A surface made largely of loops poses a mixed chemical problem: a binder must cover aromatic side chains, accommodate nearby charges and offer hydrogen bonds to polar groups that it takes away from water. The target here, an MmcQ/YjbR family DNA-binding protein, presents such a site to a nanobody. All structures and outcomes are computed rather than measured, with each effect on binding judged from a model's assessment of the interface.

Target sequence: MKRESLFRYAREHYNSEPEYLWRNLPDYAVLRHHNGDKWFGLVMNVSGTKLGLKTEDKVDILEVKVRPEHIGSLRQKDGILPAYHMNKEHWVSVILSGLLSADEIHELLADSHELTC

Starting nanobody: QLQLVESGGGLVQPGGSLRLSCEASGFTVSSNMMAWYRQAPGKQRELVAFISDEDLIALADSVKGRFTISRDNAKNTVYLQMNSLRPEDTAIYYCAKTGGIEADEDDAYWGKGTPVTVSS

Predicted structure:
């Protein structure tokens, strides 16, 4: 899944536009509740080696909040990693170009939106 | 042994400025996620500012445009520049080595805190 498709989905379903808050990290985008200040997603572009992957290429990851009791089972799925820069007890990193389908990513984003309201 | 030592707190008038410092020992601030939290009397401790090892910065909405977080790697120190201070900013300010933006308190290593009072 490409980040542009994710951003279109968030716009259509949550009325959320990506916010680019960091000039030195121009590819880092926040998905914020339309009527609030809480983040329900964070898209980052990160070297694979920082994520424990075999590639040095940068990959797009989506940070989503998840139910703590689901962390263990979620981390067993190919394409889900321990949260990068977020609380690992409440968040996971989803590789956007990985094995998860768009529907699976949308489900995770919906859960994150509900948990952060 | 990890140690975080905050300084720079005090009494300041509304509209004034303070710069808080957090000197770390036992680990390198440049390779870690660091944060400032605050706790006002009768309130829960809240995140004020966060900085990652890649200078990803998150600020509480109540302090955006007024507060800045930074670090000096040569001094192994994290700063919180507080401008346009308001009485609502009165709290004990804590430096933390954190596991992330929304890390549980048990996953963080905390300093002792430095009190800030904003009063006319």

Numbering is sequential along each chain and follows no antibody scheme. Each mutant is made from, and compared with, the best nanobody so far, called the reference. Mutations are always in the binder, and target residues are identified as such.

## Mutant 1: D104Q

What happens when D104Q removes a negative charge from CDR3?

Result: The mutant ranks worse. Asp104 has no steady partner on the target, and the mutant cannot be placed with confidence, so the contacts leave the loss unexplained.

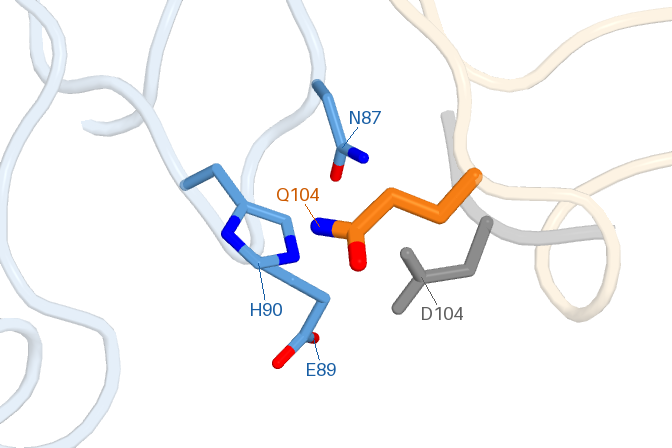
D104Q is overlaid on the reference pose, with the old side chain gray, the new one orange, and target Asn87, Glu89 and His90 blue. Only one of the repeated predictions is pictured each time, with dashes for its possible hydrogen bonds; the text follows the consensus of the predictions, so the two can differ.

## Mutant 2: G99K

How does CDR3 respond to G99K, which adds a long, positive side chain?

Result: Predicted binding is stronger, and this becomes the reference. Gly99 only grazes target Met86, Asn87 and Lys88. Lys99 rests against target Asn87, shares a backbone-to-backbone hydrogen bond with it and forms a salt bridge with target Glu89, probably anchoring the loop.

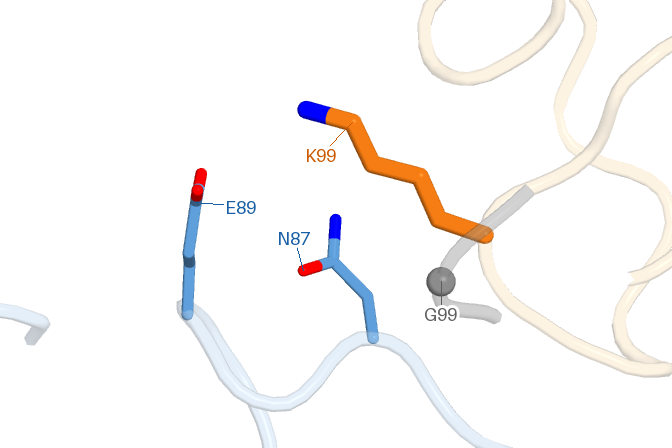
G99K is shown with target Asn87 and Glu89.

## Mutant 3: E102D

Does shortening a CDR3 acid through E102D matter?

Result: The ranking is about the same, and the reference stays. Either acid lies against target Trp39 and Met86, so the extra methylene seems to add little.

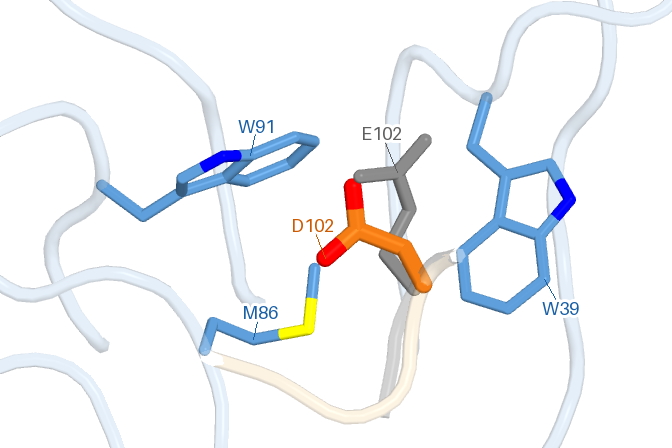
E102D is shown with target Trp39, Met86 and Trp91.

## Mutant 4: S52N

What follows when S52N trades a hydroxyl for an amide in CDR2?

Result: The predicted loss is large. Ser52 sits against target His85 and hydrogen-bonds to it, whereas the mutant has no reliable pose. The amide may be too bulky for this close approach.

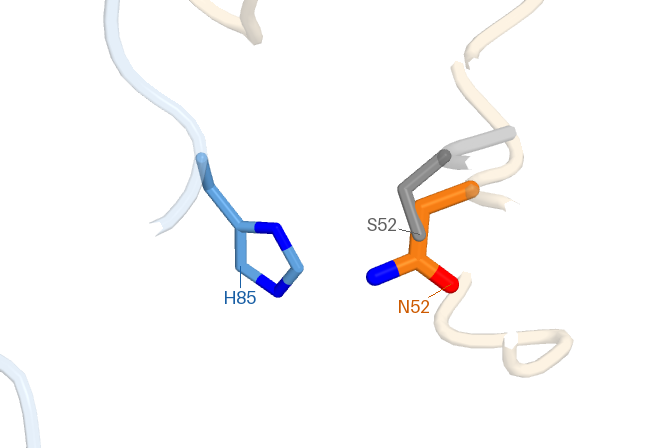
S52N is shown with target His85.

## Mutant 5: E54I/G100Y/I101L

How does E54I/G100Y/I101L, which makes CDR2 and CDR3 more hydrophobic, compare?

Result: It ranks far worse. In the reference, Glu54 touches target His85, Gly100 skims the same target loop, and Ile101 meets target Trp22 while pairing backbones with target His85. The mutant's placement is uncertain, and no single mutation can be blamed.

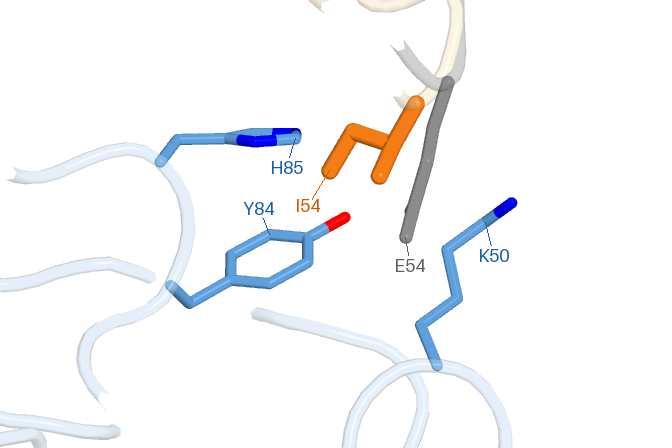
E54I is overlaid on the reference pose near target Lys50, Tyr84 and His85.

## Mutant 6: S52H

What does S52H do by bringing an imidazole ring into CDR2?

Result: Predicted binding is far weaker. No dependable pose emerges to replace the fit of Ser52 against target His85. Histidine and asparagine can both hydrogen-bond, which suggests that serine's small size matters.

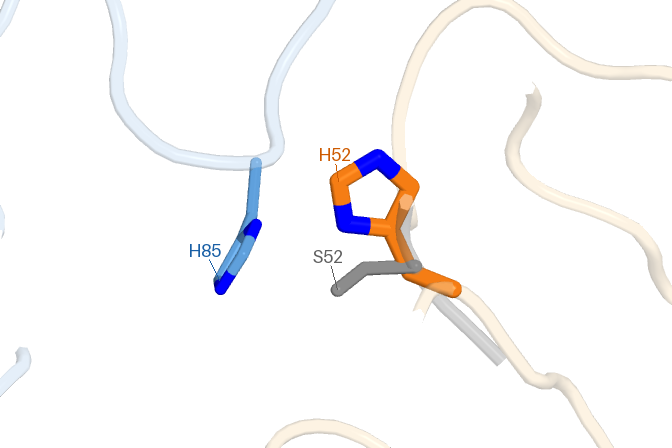
S52H is shown beside target His85.

## Mutant 7: M33Y/E54L/I57W

What comes of M33Y/E54L/I57W, which adds aromatics to CDR1 and CDR2 and removes an acid?

Result: The mutant is predicted to bind worse. Tyr33 keeps methionine's contact with target His85 and adds a hydrogen bond, while Trp57 keeps the backbone bond to target Asn24 and adds packing. Binder Phe50 reaches target Trp22, and binder Asp104 pairs with target Lys65.

However, Leu54 only brushes target Tyr84 and His85, Ser52 loses its packing on that histidine, and framework Asp61 lets go of target Arg23. These losses apparently outweigh the additions.

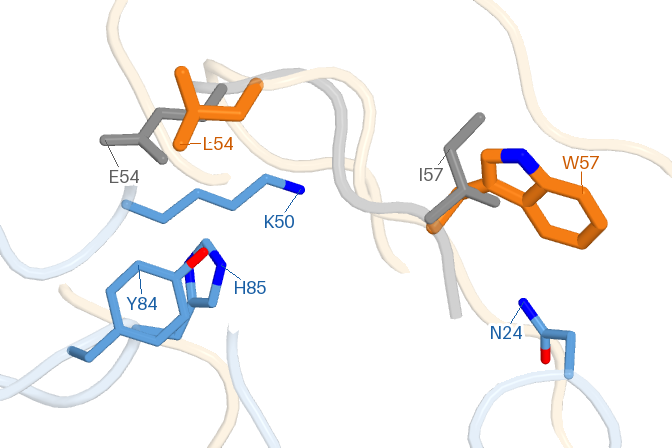
E54L/I57W is shown with target Asn24, Lys50, Tyr84 and His85.

## Mutant 8: E54D/K99H

How does E54D/K99H fare, with a shorter acid in CDR2 and a ring in CDR3?

Result: It ranks better, and both mutations pass into the reference. Where Glu54 simply leans on target His85, Asp54 hydrogen-bonds to target Tyr84 and His85. His99 retains the packing and backbone bond with target Asn87 but gives up the salt bridge to target Glu89. The shorter acid may place its carboxylate better, though neither mutation is tested alone.

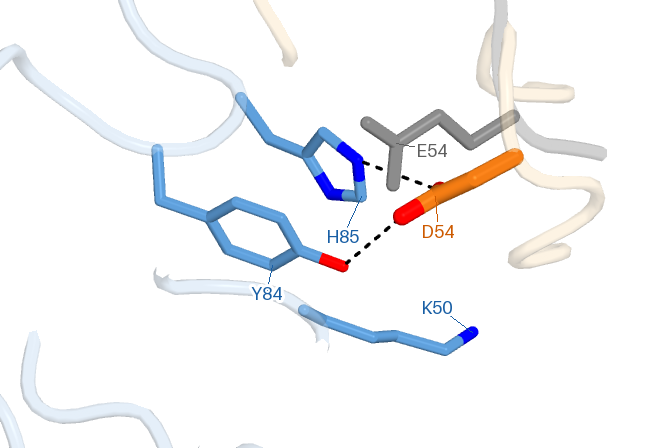
E54D is shown with target Lys50, Tyr84 and His85.

## Mutant 9: A58R

What if A58R replaces a CDR2 methyl group with a long cation?

Result: Predicted binding is weaker. Ala58 nestles against target Trp22, whereas Arg58 lies on target Trp39, near the like charge of target Arg32. Binder Leu56 shifts from target Leu25 to Trp22, and Ser52 loses its hold on target His85. Both bulk and repulsion may contribute.

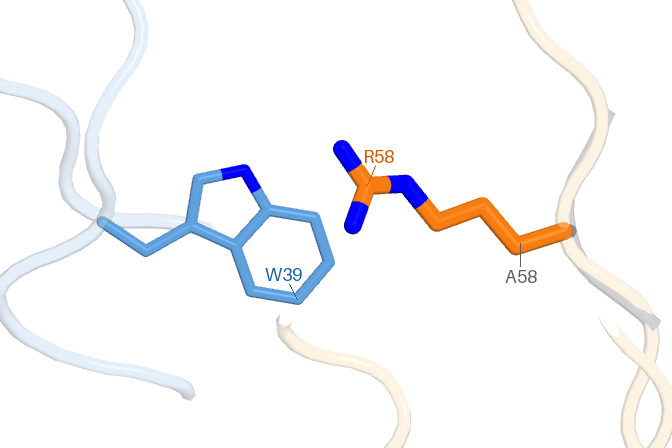
A58R is shown with target Trp39, the reference binder overlaid on the mutant's pose.

## Mutant 10: M33D/T98G/E102D

Where does M33D/T98G/E102D rank, with shorter side chains in CDR1 and CDR3?

Result: It ranks far worse. Asp33 keeps little of methionine's contact with target His85, and the Ser52 hydrogen bond to that ring disappears. Position 98 has no steady target contact either way, and Asp102 still meets target Trp39 and Met86. Poorer packing around the histidine is plausible, but Gly98 could also loosen CDR3.

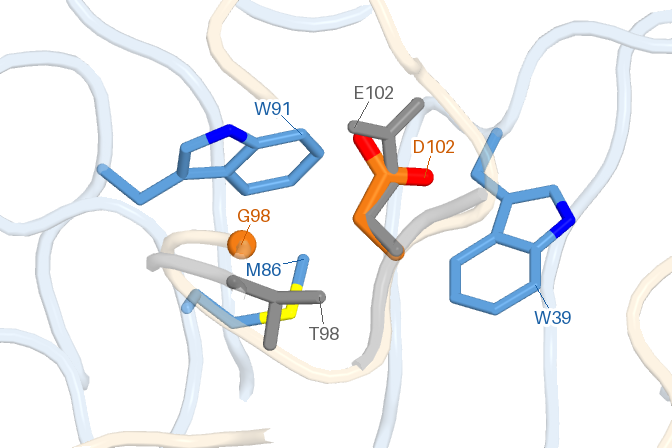
T98G/E102D is shown with target Trp39, Met86 and Trp91.

## Mutant 11: D54H/G100D/D107S

What is the effect of redistributing charge across CDR2 and CDR3 with D54H/G100D/D107S?

Result: There is a large predicted loss. The mutations replace Asp54, which bonds to target Tyr84 and His85, and Asp107, which bonds to target Asn87. They also put an acid where Gly100 skirts that target loop. Without a trustworthy pose, the new contacts are unknown.

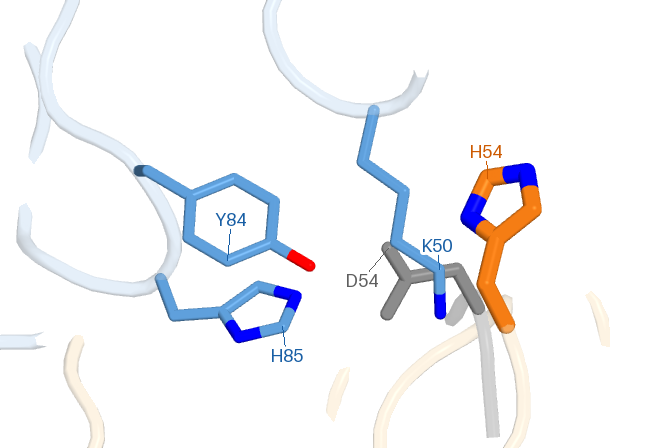
D54H is overlaid on the reference pose near target Lys50, Tyr84 and His85.

## Mutant 12: E102D

Does E102D behave differently now that the binder carries Asp54 and His99?

Result: Predicted binding is essentially unchanged, and Glu102 stays. Contact with target Trp39 and Met86 persists. Framework Lys64 no longer sits close to the like charge of target Arg23, with no evident benefit.

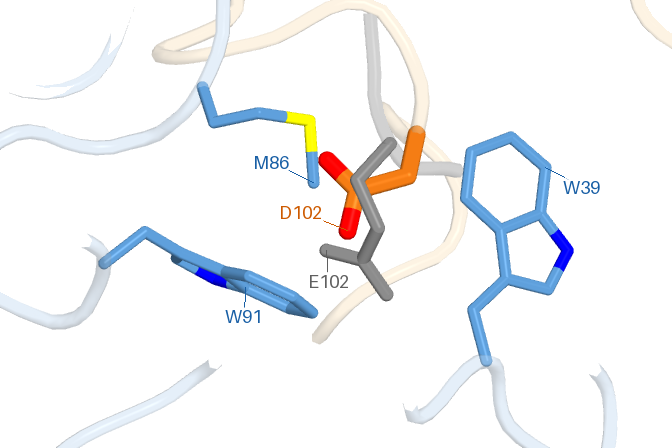
E102D is shown beside target Trp39, Met86 and Trp91.

## Mutant 13: D54N/H99I

How does the site receive D54N/H99I, a neutral amide in CDR2 and a branched side chain in CDR3?

Result: The mutant is predicted to bind far worse. In the reference, Asp54 bonds to target Tyr84 and His85 while His99 holds target Asn87; the mutant cannot be positioned reliably. Losing the charge could weaken the former bonds, or branching could disturb the backbone pairing at 99.

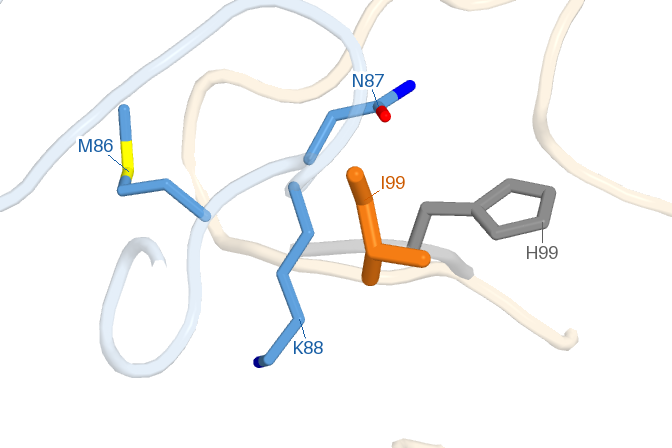
H99I is overlaid on the reference pose near target Met86, Asn87 and Lys88.

## Mutant 14: D53Y/A58Y

What do two CDR2 tyrosines, D53Y/A58Y, bring?

Result: Predicted binding is much weaker. Unlike the glancing Asp53, Tyr53 presses on target His85 and bonds to its backbone, while Tyr58 keeps alanine's contact with target Trp22. Yet framework Asp61 loses its hydrogen bond to target Arg23, and Lys64 its packing there. Accommodating the rings may pull this edge of the interface apart.

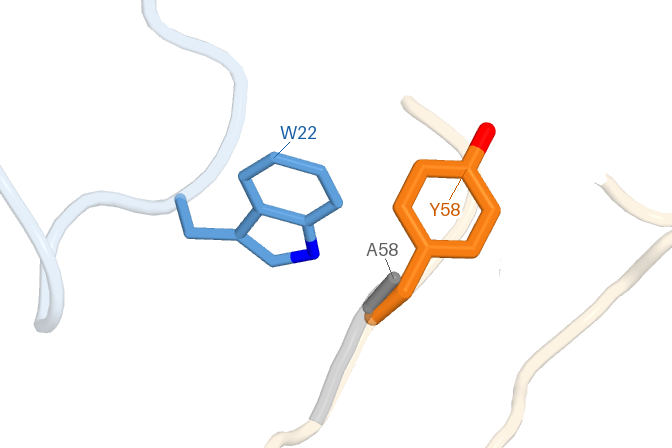
A58Y is shown with target Trp22, the reference binder overlaid on the mutant's pose.

## Mutant 15: L59Y/H99E

What happens with L59Y/H99E, an aromatic in CDR2 and an acid in CDR3?

Result: The pair ranks far worse. Leu59 and His99 make backbone hydrogen bonds to target Asn24 and Asn87 respectively, but the mutant's pose is too uncertain to follow them. Target Glu89 might repel Glu99, although Tyr59 could equally be responsible.

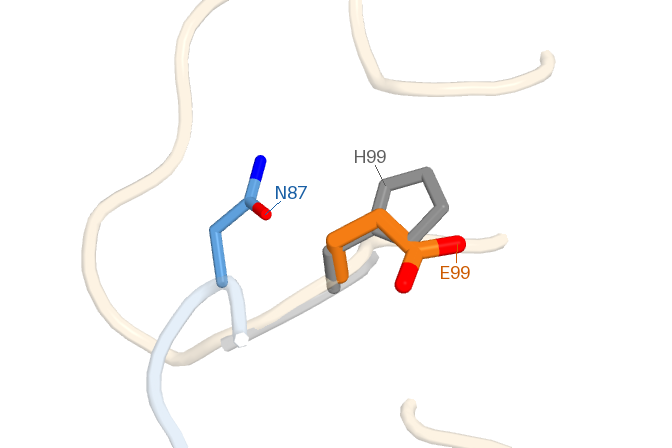
H99E is shown with target Asn87.

## Mutant 16: L59I/H99F/E102Y

How does L59I/H99F/E102Y compare, with a leucine isomer in CDR2 and two aromatics in CDR3?

Result: It gives a predicted gain and becomes the reference. Ile59 preserves the backbone bond to target Asn24, and Phe99 the packing and backbone bond with target Asn87. Tyr102 covers target Trp39 and Met86 as glutamate does, but also reaches target Trp91 and bonds to the backbone of target Trp39. Its ring plausibly suits this nonpolar patch, though its contribution is not isolated.

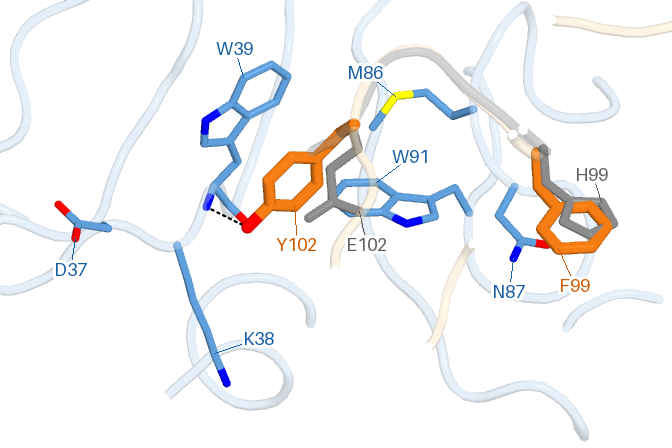
H99F/E102Y is shown with target Asp37, Lys38, Trp39, Met86, Asn87 and Trp91.

## What the predictions favor

Mutant 16 is the best overall. It differs from the start by E54D/L59I/G99F/E102Y, ranks far better than it and has a confidently predicted interface.

Final nanobody: QLQLVESGGGLVQPGGSLRLSCEASGFTVSSNMMAWYRQAPGKQRELVAFISDDDLIAIADSVKGRFTISRDNAKNTVYLQMNSLRPEDTAIYYCAKTFGIYADEDDAYWGKGTPVTVSS

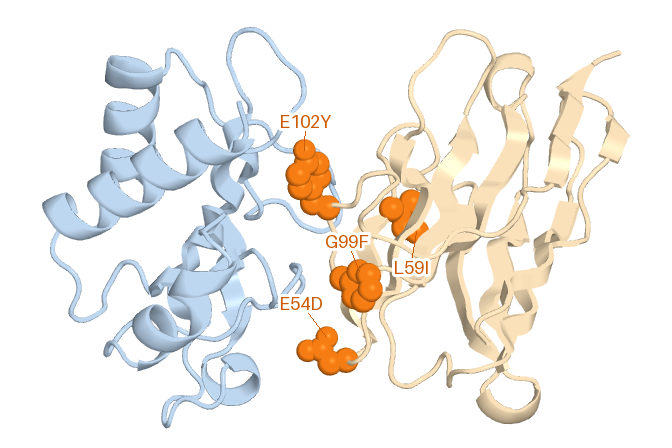
The final complex is shown with the target pale blue, the binder pale orange and side chains that differ from the start as orange spheres.

The predictions favor surrounding target His85 with a small hydroxyl at binder position 52, a short acid at 54 and nonpolar Met33 and Leu56. Binder positions 99 and 101 pair backbones with target Asn87 and His85, supported by Asp107. Lysine, histidine and phenylalanine at 99 all appear in improved mutants, so a positive charge seems optional. At 102, acid length matters little, and the best design uses tyrosine.

Along the other edge, the favored binder keeps a small Ala58 against target Trp22, backbone bonds from 57 and 59 to target Asn24, and framework Asp61 on target Arg23. The predictions argue against larger residues at 52, arginine at 58 and glutamine at 104. From combined mutations only, they also caution against replacing Met33 or Gly100, removing the acid at 54, adding tyrosines at 53 and 58, or putting isoleucine or glutamate at 99.